Q: The target is a DUF1858 domain-containing protein from Bacillota, and the binder is a nanobody. Both are numbered sequentially along the chain shown.

Target sequence: MMKIIQLNNSLYDICQKHPEVISIMSELGFTHINKPGLLQTAGKVMTIEKGCKMRGIPFDMVAKTFEQHGFTLMED

Starting nanobody, the first "current lead": QVQLQESGGGLVQPGGSLRLSCAASGRTSDSDDYSWFRQAPGKEREFVATAFGDDGSTFYADSVQGRFTVSRDNAKNTVYLQMNSLKPEDTAVYYCAIGNEDDSGQYHLYWGQGTQVTVSS

Computed backbone of the complex, before any changes:
């Protein structure tokens, strides 16, 4: 079964559909994602790429990690 | 029941500074999160910054990172937004919001009425 992340979706929406994304983002260094309010405030208007940029995490490293966890990343 | 009162908005020149305040009253907790949002005419409300209650850490939108600083004074139940190097693009109504989890784990946001910030030469 293929796991698909649409990169233009908000971080909130992605985590609702794939809860394991929360732990993956935290392991990559976006530890604010564990705070109850992050997804409910910033996460509704932020993408994975934007969150990674805010924390200085190279997006190509993030993409590789998600692919290693079985996700296919799609744009548009 | 929580009530939020923003203050400190006004007219300022590009490059200038303003400090917004948001005083919370009613049922509050040190673990509550304080957030700032803004809305320019004809645009959707957008995230600006959050000060998290659990550890005091902060989180900023890219557009304000390095220019705005959020801080809180738990003794006064007040959060501040220090806005430096203001640009015309920062013109908006700024809203304070308080966020908390209820006993069932559901997260709620409560909104202030907003304060106008206008950056114009």
């Amino acid at each position: 079964m293929m796991k698909i992340i649409q990169l233009n979706n908000s971080l909130y929406d992605i985590c609702q559909k794939h809860p394991e994304v929360i732990s993956i983002m935290s392991e990559l260094g976006f530890t604010h994602i564990n705070k109850p309010g992050l997804l409910q405030t910033a996460g509704k208007v932020m993408t994975i790429e934007k969150g990674c940029k805010m924390r200085g995490i190279p997006f190509d490293m993030v993409a590789k990690t998600f692919e290693q966890h079985g996700f296919t990343l799609m744009e548009d | 029941q929580v009530q939020l009162q923003e203050s400190g908005g006004g007219l300022v020149q590009p490059g200038g500074s303003l400090r917004l305040s948001c005083a919370a009253s009613g049922r509050t907790s040190d673990s509550d999160d304080y957030s700032w949002f803004r809305q320019a005419p004809g645009k959707e409300r957008e995230f600006v910054a959050t000060a998290f209650g659990d550890d005091g850490s902060t989180f900023y939108a890219d557009s304000v990172q390095g220019r705005f600083t959020v801080s809180r004074d738990n003794a006064k139940n007040t959060v501040y937004l220090q806005m430096n190097s203001l640009k015309p693009e920062d013109t908006a109504v700024y809203y304070c919001a308080i966020g908390n989890e209820d006993d069932s784990g559901q997260y709620h946001l409560y909104w202030g009425q907003g304060t106008q910030v206008t950056v114009s030469s």

A: Everything said here about structures and binding alike is inferred by computation, not observed in an experiment.

Q: If we introduced tryptophan in place of Phe59 in CDR2, should we expect the binder to improve?

A: No, a large decline is predicted, so the current lead stays as it is. Its Phe59 sits among the target's Phe30, Leu38, Ala42, Met46 and Met54, a greasy patch that suits an aromatic ring. With Trp59 the model settles on no reliable pose, so the new contacts can't be read. The larger side chain may simply not fit, though that is an inference.

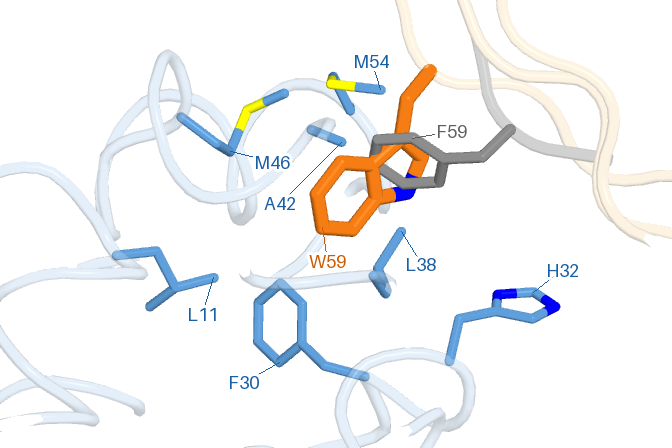
Tryptophan in place of the binder's Phe59 (old side chain gray, new one orange), with target residues including Phe30, Leu38, Ala42, Met46 and Met54 in blue. Each close-up shows one of several predicted models, with close polar atoms joined by dashes; the description keeps to bonds found in a majority of the models.

Q: Could a candidate with two swaps, serine in place of Asp33 in CDR1 and glutamate in place of Ser57 in CDR2, weaken the interaction with the target?

A: Yes, it likely weakens it, by a plain margin in the predictions, and the lead is kept. Neither original residue does much here: Asp33 only brushes the target's Gly37, and Ser57 lightly touches His32 and Lys35. The candidate's own pose is too uncertain to show what replaces those touches. The contacts therefore don't explain the loss, and the two swaps can't be separated.

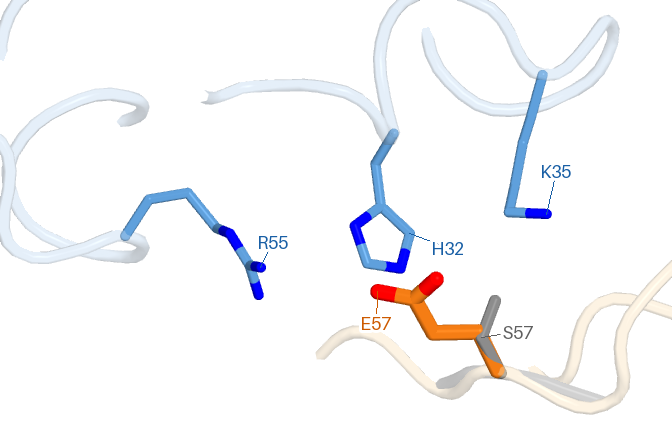
Glutamate in place of the binder's Ser57, laid onto the earlier design's pose, near the target's His32, Lys35 and Arg55.

Q: Would you expect serine in place of Asp54 in CDR2, together with aspartate in place of Glu101 in CDR3, to loosen this binder's hold on the target?

A: Yes, it is predicted to loosen, plainly, and neither swap is carried forward. In the lead, Asp54 forms a salt bridge with the target's Lys35, while Glu101 rests against Pro36. No trustworthy pose emerges for the candidate. One likely factor is that serine has no charge to pair with Lys35, but the shorter acid at 101 arrived at the same time and may share the blame.

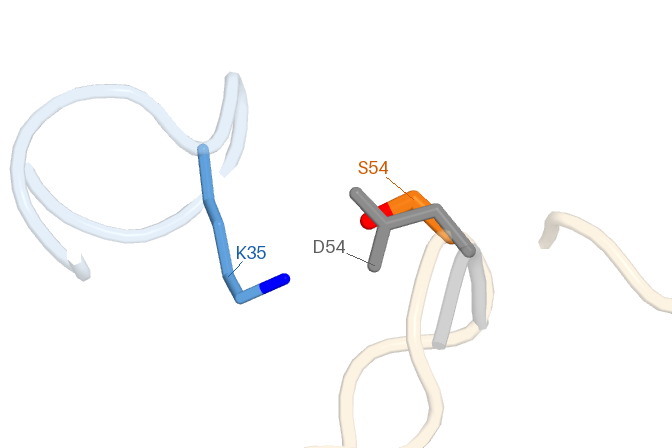
Serine in place of the binder's Asp54, laid onto the earlier design's pose, beside the target's Lys35.

Q: If it isn't too much trouble, could you let me know whether arginine in place of Phe52 in CDR2, with lysine in place of Tyr107 in CDR3, is likely to hurt the interaction with the target?

A: Yes, it likely hurts it, and the predicted drop is large, so the lead stands. Phe52 lies against the target's His32, Lys35, Gly37 and Leu38; Tyr107 covers Pro36, Gly37 and Gln40. The new side chains can't be placed with confidence. Both bring positive charge to a region that already holds the target's Lys35, so repulsion is a reasonable inference, though not a proven cause.

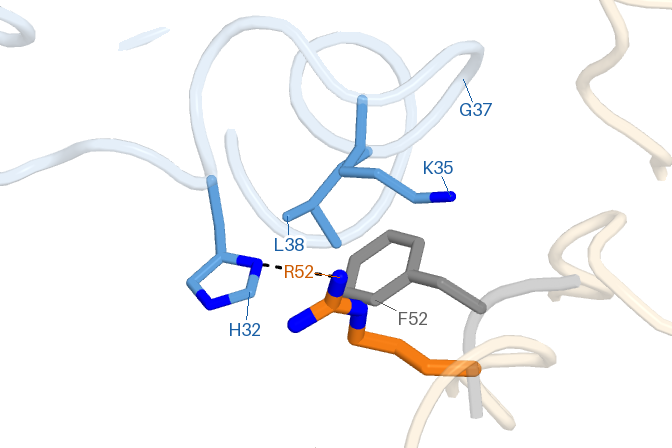
Arginine in place of the binder's Phe52, with the target's His32, Lys35, Gly37 and Leu38.

Q: Describe how the variant with glutamine in place of Phe52 and isoleucine in place of Thr58, both in CDR2, binds the target compared with the current lead.

A: It is predicted to bind more weakly, by a plain margin, and the lead is unchanged. Phe52 makes the broad contact just described, whereas Thr58 only grazes the target's His32. The model offers no dependable view of either replacement. Glutamine trades an aromatic ring for a polar chain, which probably suits Leu38 less well, but the isoleucine may also contribute.

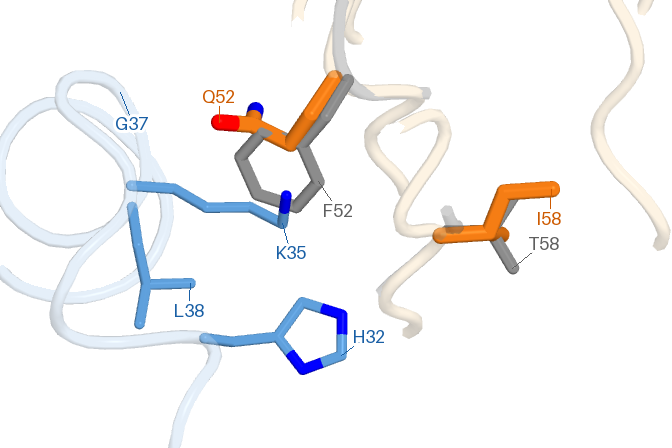
Glutamine in place of the binder's Phe52 and isoleucine in place of Thr58, laid onto the earlier design's pose, near the target's His32, Lys35, Gly37 and Leu38.

Q: If we introduced three swaps at once, glycine in place of Thr50 and asparagine in place of Phe59 in CDR2, plus phenylalanine in place of Tyr107 in CDR3, should we expect the binder to improve?

A: No, expect a large decline, according to the predictions; the lead stays. Thr50 hardly meets the target's Thr41, but Phe59 fills the greasy patch and Tyr107 lies on Pro36, Gly37 and Gln40. The candidate's pose is unresolved. Polar asparagine among Leu38, Ala42 and the methionines is a plausible problem, yet the three swaps are never tested apart.

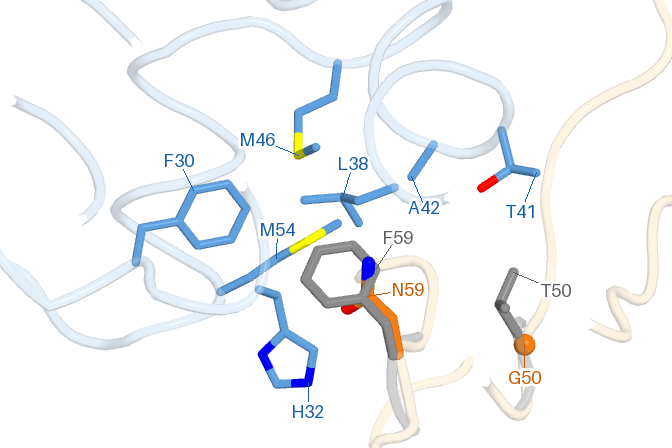
Asparagine in place of the binder's Phe59 and glycine in place of Thr50, laid onto the earlier design's pose, near target residues including Leu38, Thr41, Ala42, Met46 and Met54.

Q: Could proline in place of Gly99 in CDR3 weaken the interaction with the target?

A: Unlikely; it should strengthen it, and by a large margin in the predictions. This candidate becomes the current lead. Gly99 has no steady contact, while Pro99 lies against the target's Pro36 and Gly37. The whole pose shifts too. Asp33 now forms a salt bridge with Lys35, and Ser31 bonds to Lys35 through its backbone. In exchange, Phe52 leaves Lys35 and Gly37, and Asp55 gives up its salt bridge with Lys35. Proline's stiffness and nonpolar surface may favor this arrangement; since it is the only swap, the gain belongs to it.

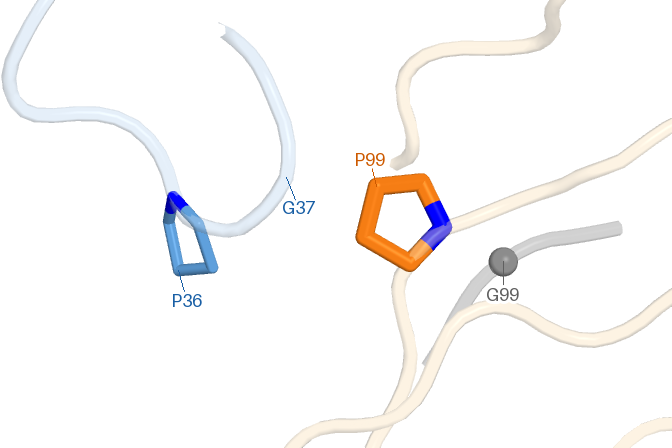
Proline in place of the binder's Gly99, with the target's Pro36 and Gly37.

Q: Starting from that Pro99 lead, would you expect asparagine in place of Thr50, isoleucine in place of Phe59 and tryptophan in place of Tyr107 to loosen this binder's hold on the target?

A: Yes, it is predicted to loosen, plainly, so the Pro99 design remains the lead. In the shifted pose, Phe59 touches the target's Ala42, Val45, Met46, Lys50 and Met54; Ile59 keeps only Ala42, Met46 and Met54. Asn50 gains a firmer contact with Ala42, and Trp107 still lies on Pro36, as Tyr107 did. Elsewhere, Ser31 loses its backbone bond to Lys35. The smaller reach of isoleucine is a likely contributor, not an isolated cause.

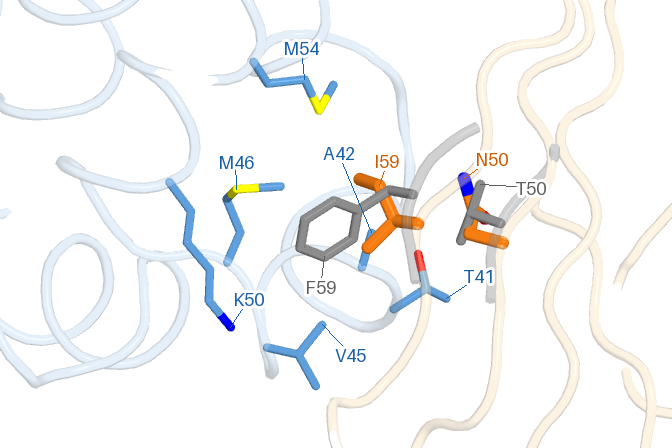
Isoleucine in place of the binder's Phe59 and asparagine in place of Thr50, near target residues including Ala42, Val45, Met46, Lys50 and Met54.

Q: If it isn't too much trouble, could you let me know whether serine in place of Asp33, combined with leucine in place of Pro99, is likely to hurt the interaction with the target?

A: Yes, it likely hurts it, with a large predicted loss, and the lead holds. Asp33 now has its salt bridge with the target's Lys35, and Pro99 sits on Pro36 and Gly37. The replacements have no reliable placement. Serine can't supply the negative charge, which probably matters, but leucine's share of the damage can't be told from this pair.

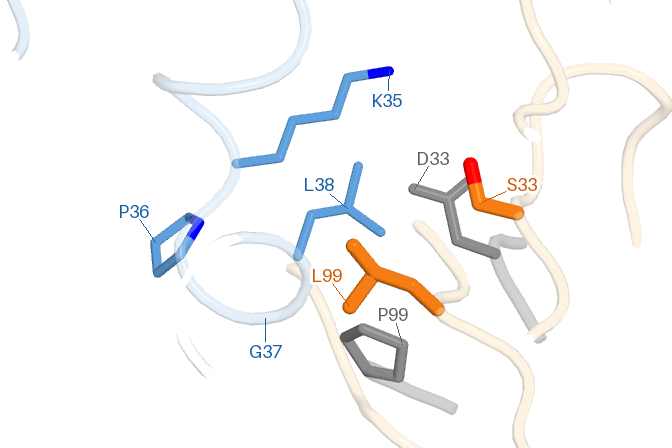
Leucine in place of the binder's Pro99 and serine in place of Asp33, near the target's Lys35, Pro36, Gly37 and Leu38.

Q: Describe how the variant with phenylalanine in place of Ser57, valine in place of Phe59 and leucine in place of Pro99 binds the target compared with the current lead.

A: It is predicted to bind far more weakly, and nothing is carried forward. Ser57 only skims the target's His32 and Met54, but Phe59 and Pro99 both have solid contacts. The candidate's interface can't be read with confidence. Valine is nonpolar yet much smaller than phenylalanine, so it may leave the patch around Met46 and Met54 underfilled. The other two swaps could matter as much.

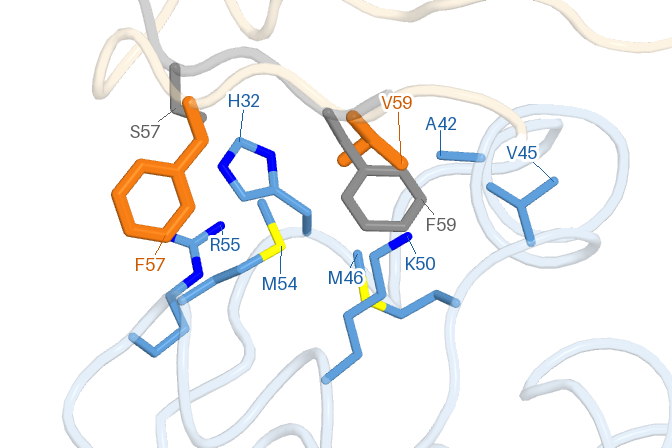
Valine in place of the binder's Phe59 and phenylalanine in place of Ser57, near target residues including His32, Ala42, Met46, Met54 and Arg55.

Q: If we introduced lysine in place of Ser31 in CDR1, with leucine in place of Phe52 and alanine in place of Asp55 in CDR2, should we expect the binder to improve?

A: No, expect a large decline, on the predictions, with the lead unchanged. Ser31 bonds to the target's Lys35 through its backbone, Phe52 rests on His32, Leu38 and Met54, and Asp55 hydrogen-bonds to His32. What becomes of these is unclear, as the model gives no firm pose. Lys31 would put a second positive charge near Lys35, a plausible handicap, though any of the three may be responsible.

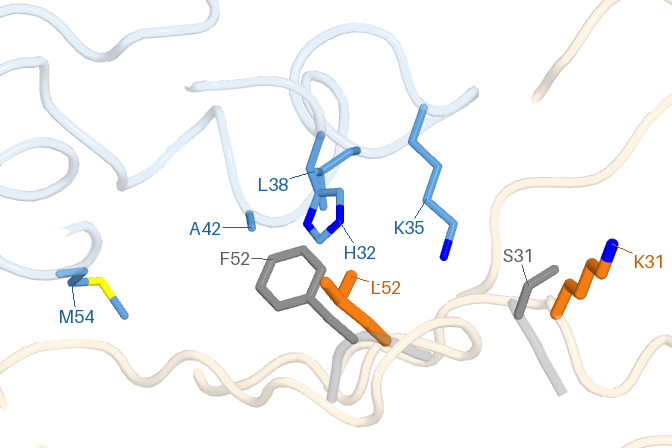
Leucine in place of the binder's Phe52 and lysine in place of Ser31, near target residues including His32, Lys35, Leu38 and Met54.

Q: Could aspartate in place of Ser35 in CDR1, with tyrosine in place of Asp55 in CDR2, weaken the interaction with the target?

A: Unlikely; it should stay similar, so the lead is not replaced. Asp35 touches the target's Thr41 just as Ser35 did. Tyr55 gives up the hydrogen bond to His32 but lies across His32 and the target's Arg55 instead. One contact seems to be exchanged for another, which would fit the level prediction.

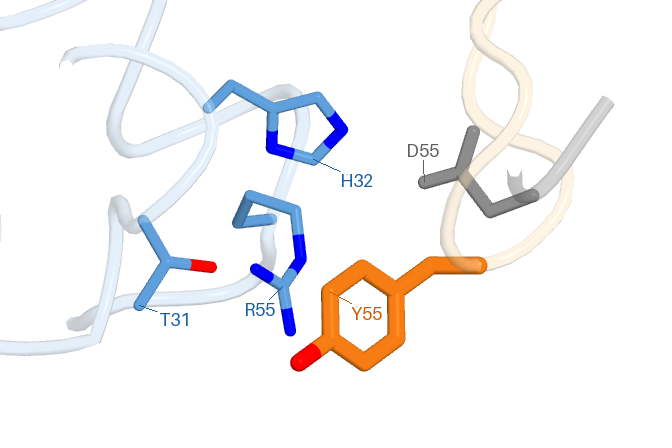
Tyrosine in place of the binder's Asp55, near the target's Thr31, His32 and Arg55.

Q: Would you expect the same two swaps, aspartate in place of Ser35 and tyrosine in place of Asp55, plus aspartate in place of Ser57, to loosen this binder's hold on the target?

A: No, it is predicted to tighten it, by a plain margin, and all three swaps enter the current lead. Asp57 forms a salt bridge with the target's Arg55, hydrogen-bonds to His32 and touches Met54, where Ser57 made only faint contact. Pro99 loses Pro36. As the first two swaps alone changed little, the added negative charge opposite Arg55 is the likely source of the gain.

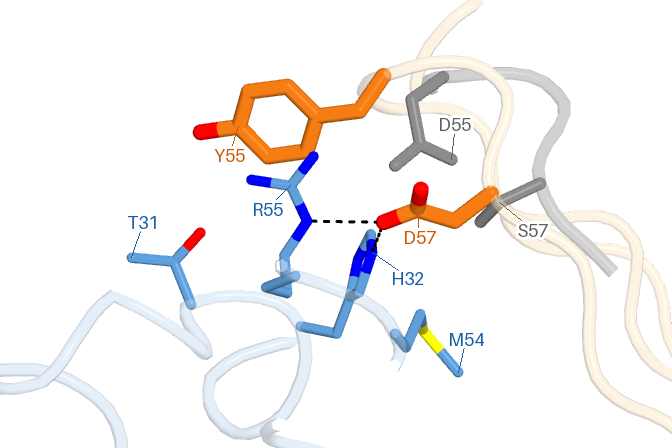
Aspartate in place of the binder's Ser57 and tyrosine in place of Asp55, near the target's Thr31, His32, Met54 and Arg55.

Q: If it isn't too much trouble, could you let me know whether valine in place of Tyr107 and tyrosine in place of His108, both in CDR3, are likely to hurt the interaction with the target?

A: No, they should actually help, plainly, in the predictions, and both join the lead. The contacts don't explain why. Val107 keeps the target's Gly37 and Gln40 but loses Pro36, and residue 108 has no steady contact before or after. The credit can't be divided between the two.

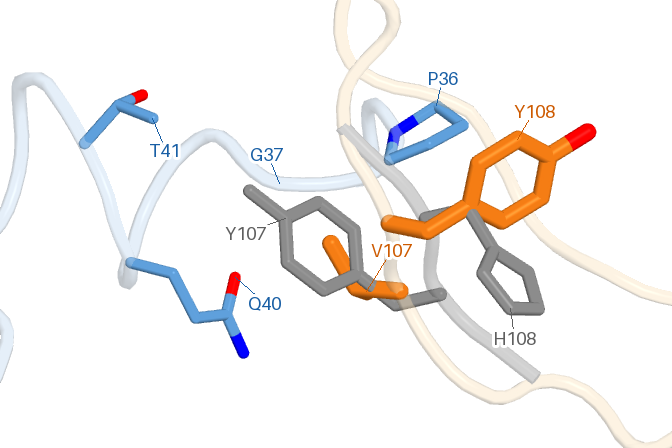
Valine in place of the binder's Tyr107 and tyrosine in place of His108, near the target's Pro36, Gly37, Gln40 and Thr41.

Q: Describe how the variant with tyrosine in place of Asp33, tyrosine in place of Phe59 and aspartate in place of Glu101 binds the target compared with the current lead.

A: It is predicted to bind far more weakly, so the lead stays. Tyr33 actually gains contacts, touching the target's Lys35, Pro36, Gly37 and Leu38 and hydrogen-bonding to the backbone of the last three, but the salt bridge with Lys35 is gone. Tyr59 loses Val45 and Lys50, and Asp101 barely reaches Pro36. Losing the charge pair may outweigh the added contact, though three swaps are mixed here.

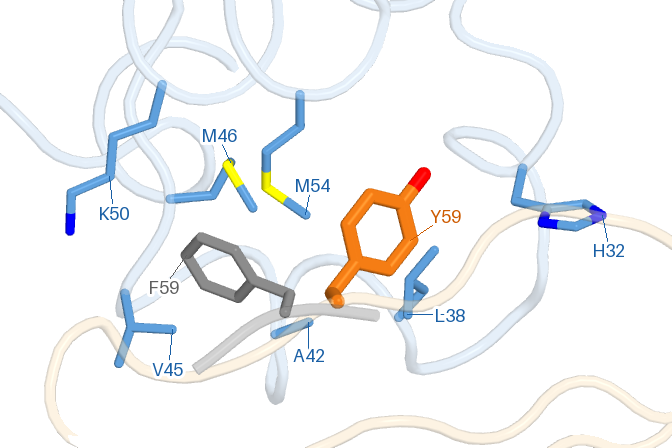
Tyrosine in place of the binder's Phe59, near target residues including Leu38, Ala42, Val45, Met46, Lys50 and Met54.

Q: If we introduced tryptophan in place of Asp33 and glycine in place of Pro99, should we expect the binder to improve?

A: No, a large decline is predicted, and the lead is kept. Trp33 covers the target's Lys35, Gly37 and Leu38 but can't form Asp33's salt bridge, while Gly99 drops Pro99's contact with Gly37. Phe47 and Leu109 also lose Thr41, and Val107 loses Gln40. Missing charge at 33 is again a plausible factor, inseparable from the loss of proline.

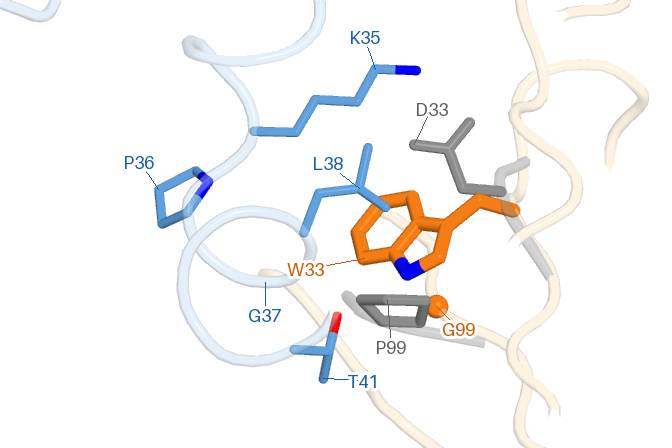
Tryptophan in place of the binder's Asp33 and glycine in place of Pro99, near target residues including Lys35, Pro36, Gly37 and Leu38.

Q: Which design finishes as the overall best?

A: The last lead, with Asp35, Tyr55, Asp57, Pro99, Val107 and Tyr108, predicted to bind far better than the starting nanobody.

Best design: QVQLQESGGGLVQPGGSLRLSCAASGRTSDSDDYDWFRQAPGKEREFVATAFGDYGDTFYADSVQGRFTVSRDNAKNTVYLQMNSLKPEDTAVYYCAIPNEDDSGQVYLYWGQGTQVTVSS

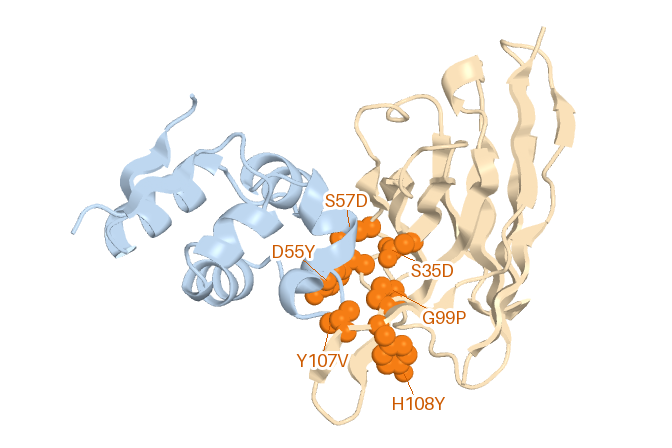
The whole final complex, target pale blue and binder pale orange, with the side chains that differ from the start as orange spheres.

Q: What does this target want from a binder?

A: The predictions favor negative charge opposite the target's basic residues: Asp33 and Asp54 facing Lys35, and Asp57 facing Arg55. Asp57 has the clearest support; replacements at 33 and 54 always lost, but always alongside other swaps.

They also favor phenylalanine at 59, against Ala42, Val45, Met46 and Met54. Tryptophan failed there by itself, and asparagine, isoleucine, valine and tyrosine failed in mixed sets. Phe52, near His32, Leu38 and Met54, looks worth keeping too, with the same doubt about arginine, glutamine and leucine.

In CDR3, proline at 99 is well supported beside Gly37, while leucine or a return to glycine appeared only in losing combinations. Valine at 107 with tyrosine at 108 is favored as a pair, for reasons the contacts leave open. Glu101, on Pro36, is best left alone, since aspartate there came only with losses.

What to avoid, on these predictions, is extra positive charge near Lys35, polar or poorly sized side chains in the greasy patch, and trading Asp33 for an aromatic residue just to gain contact.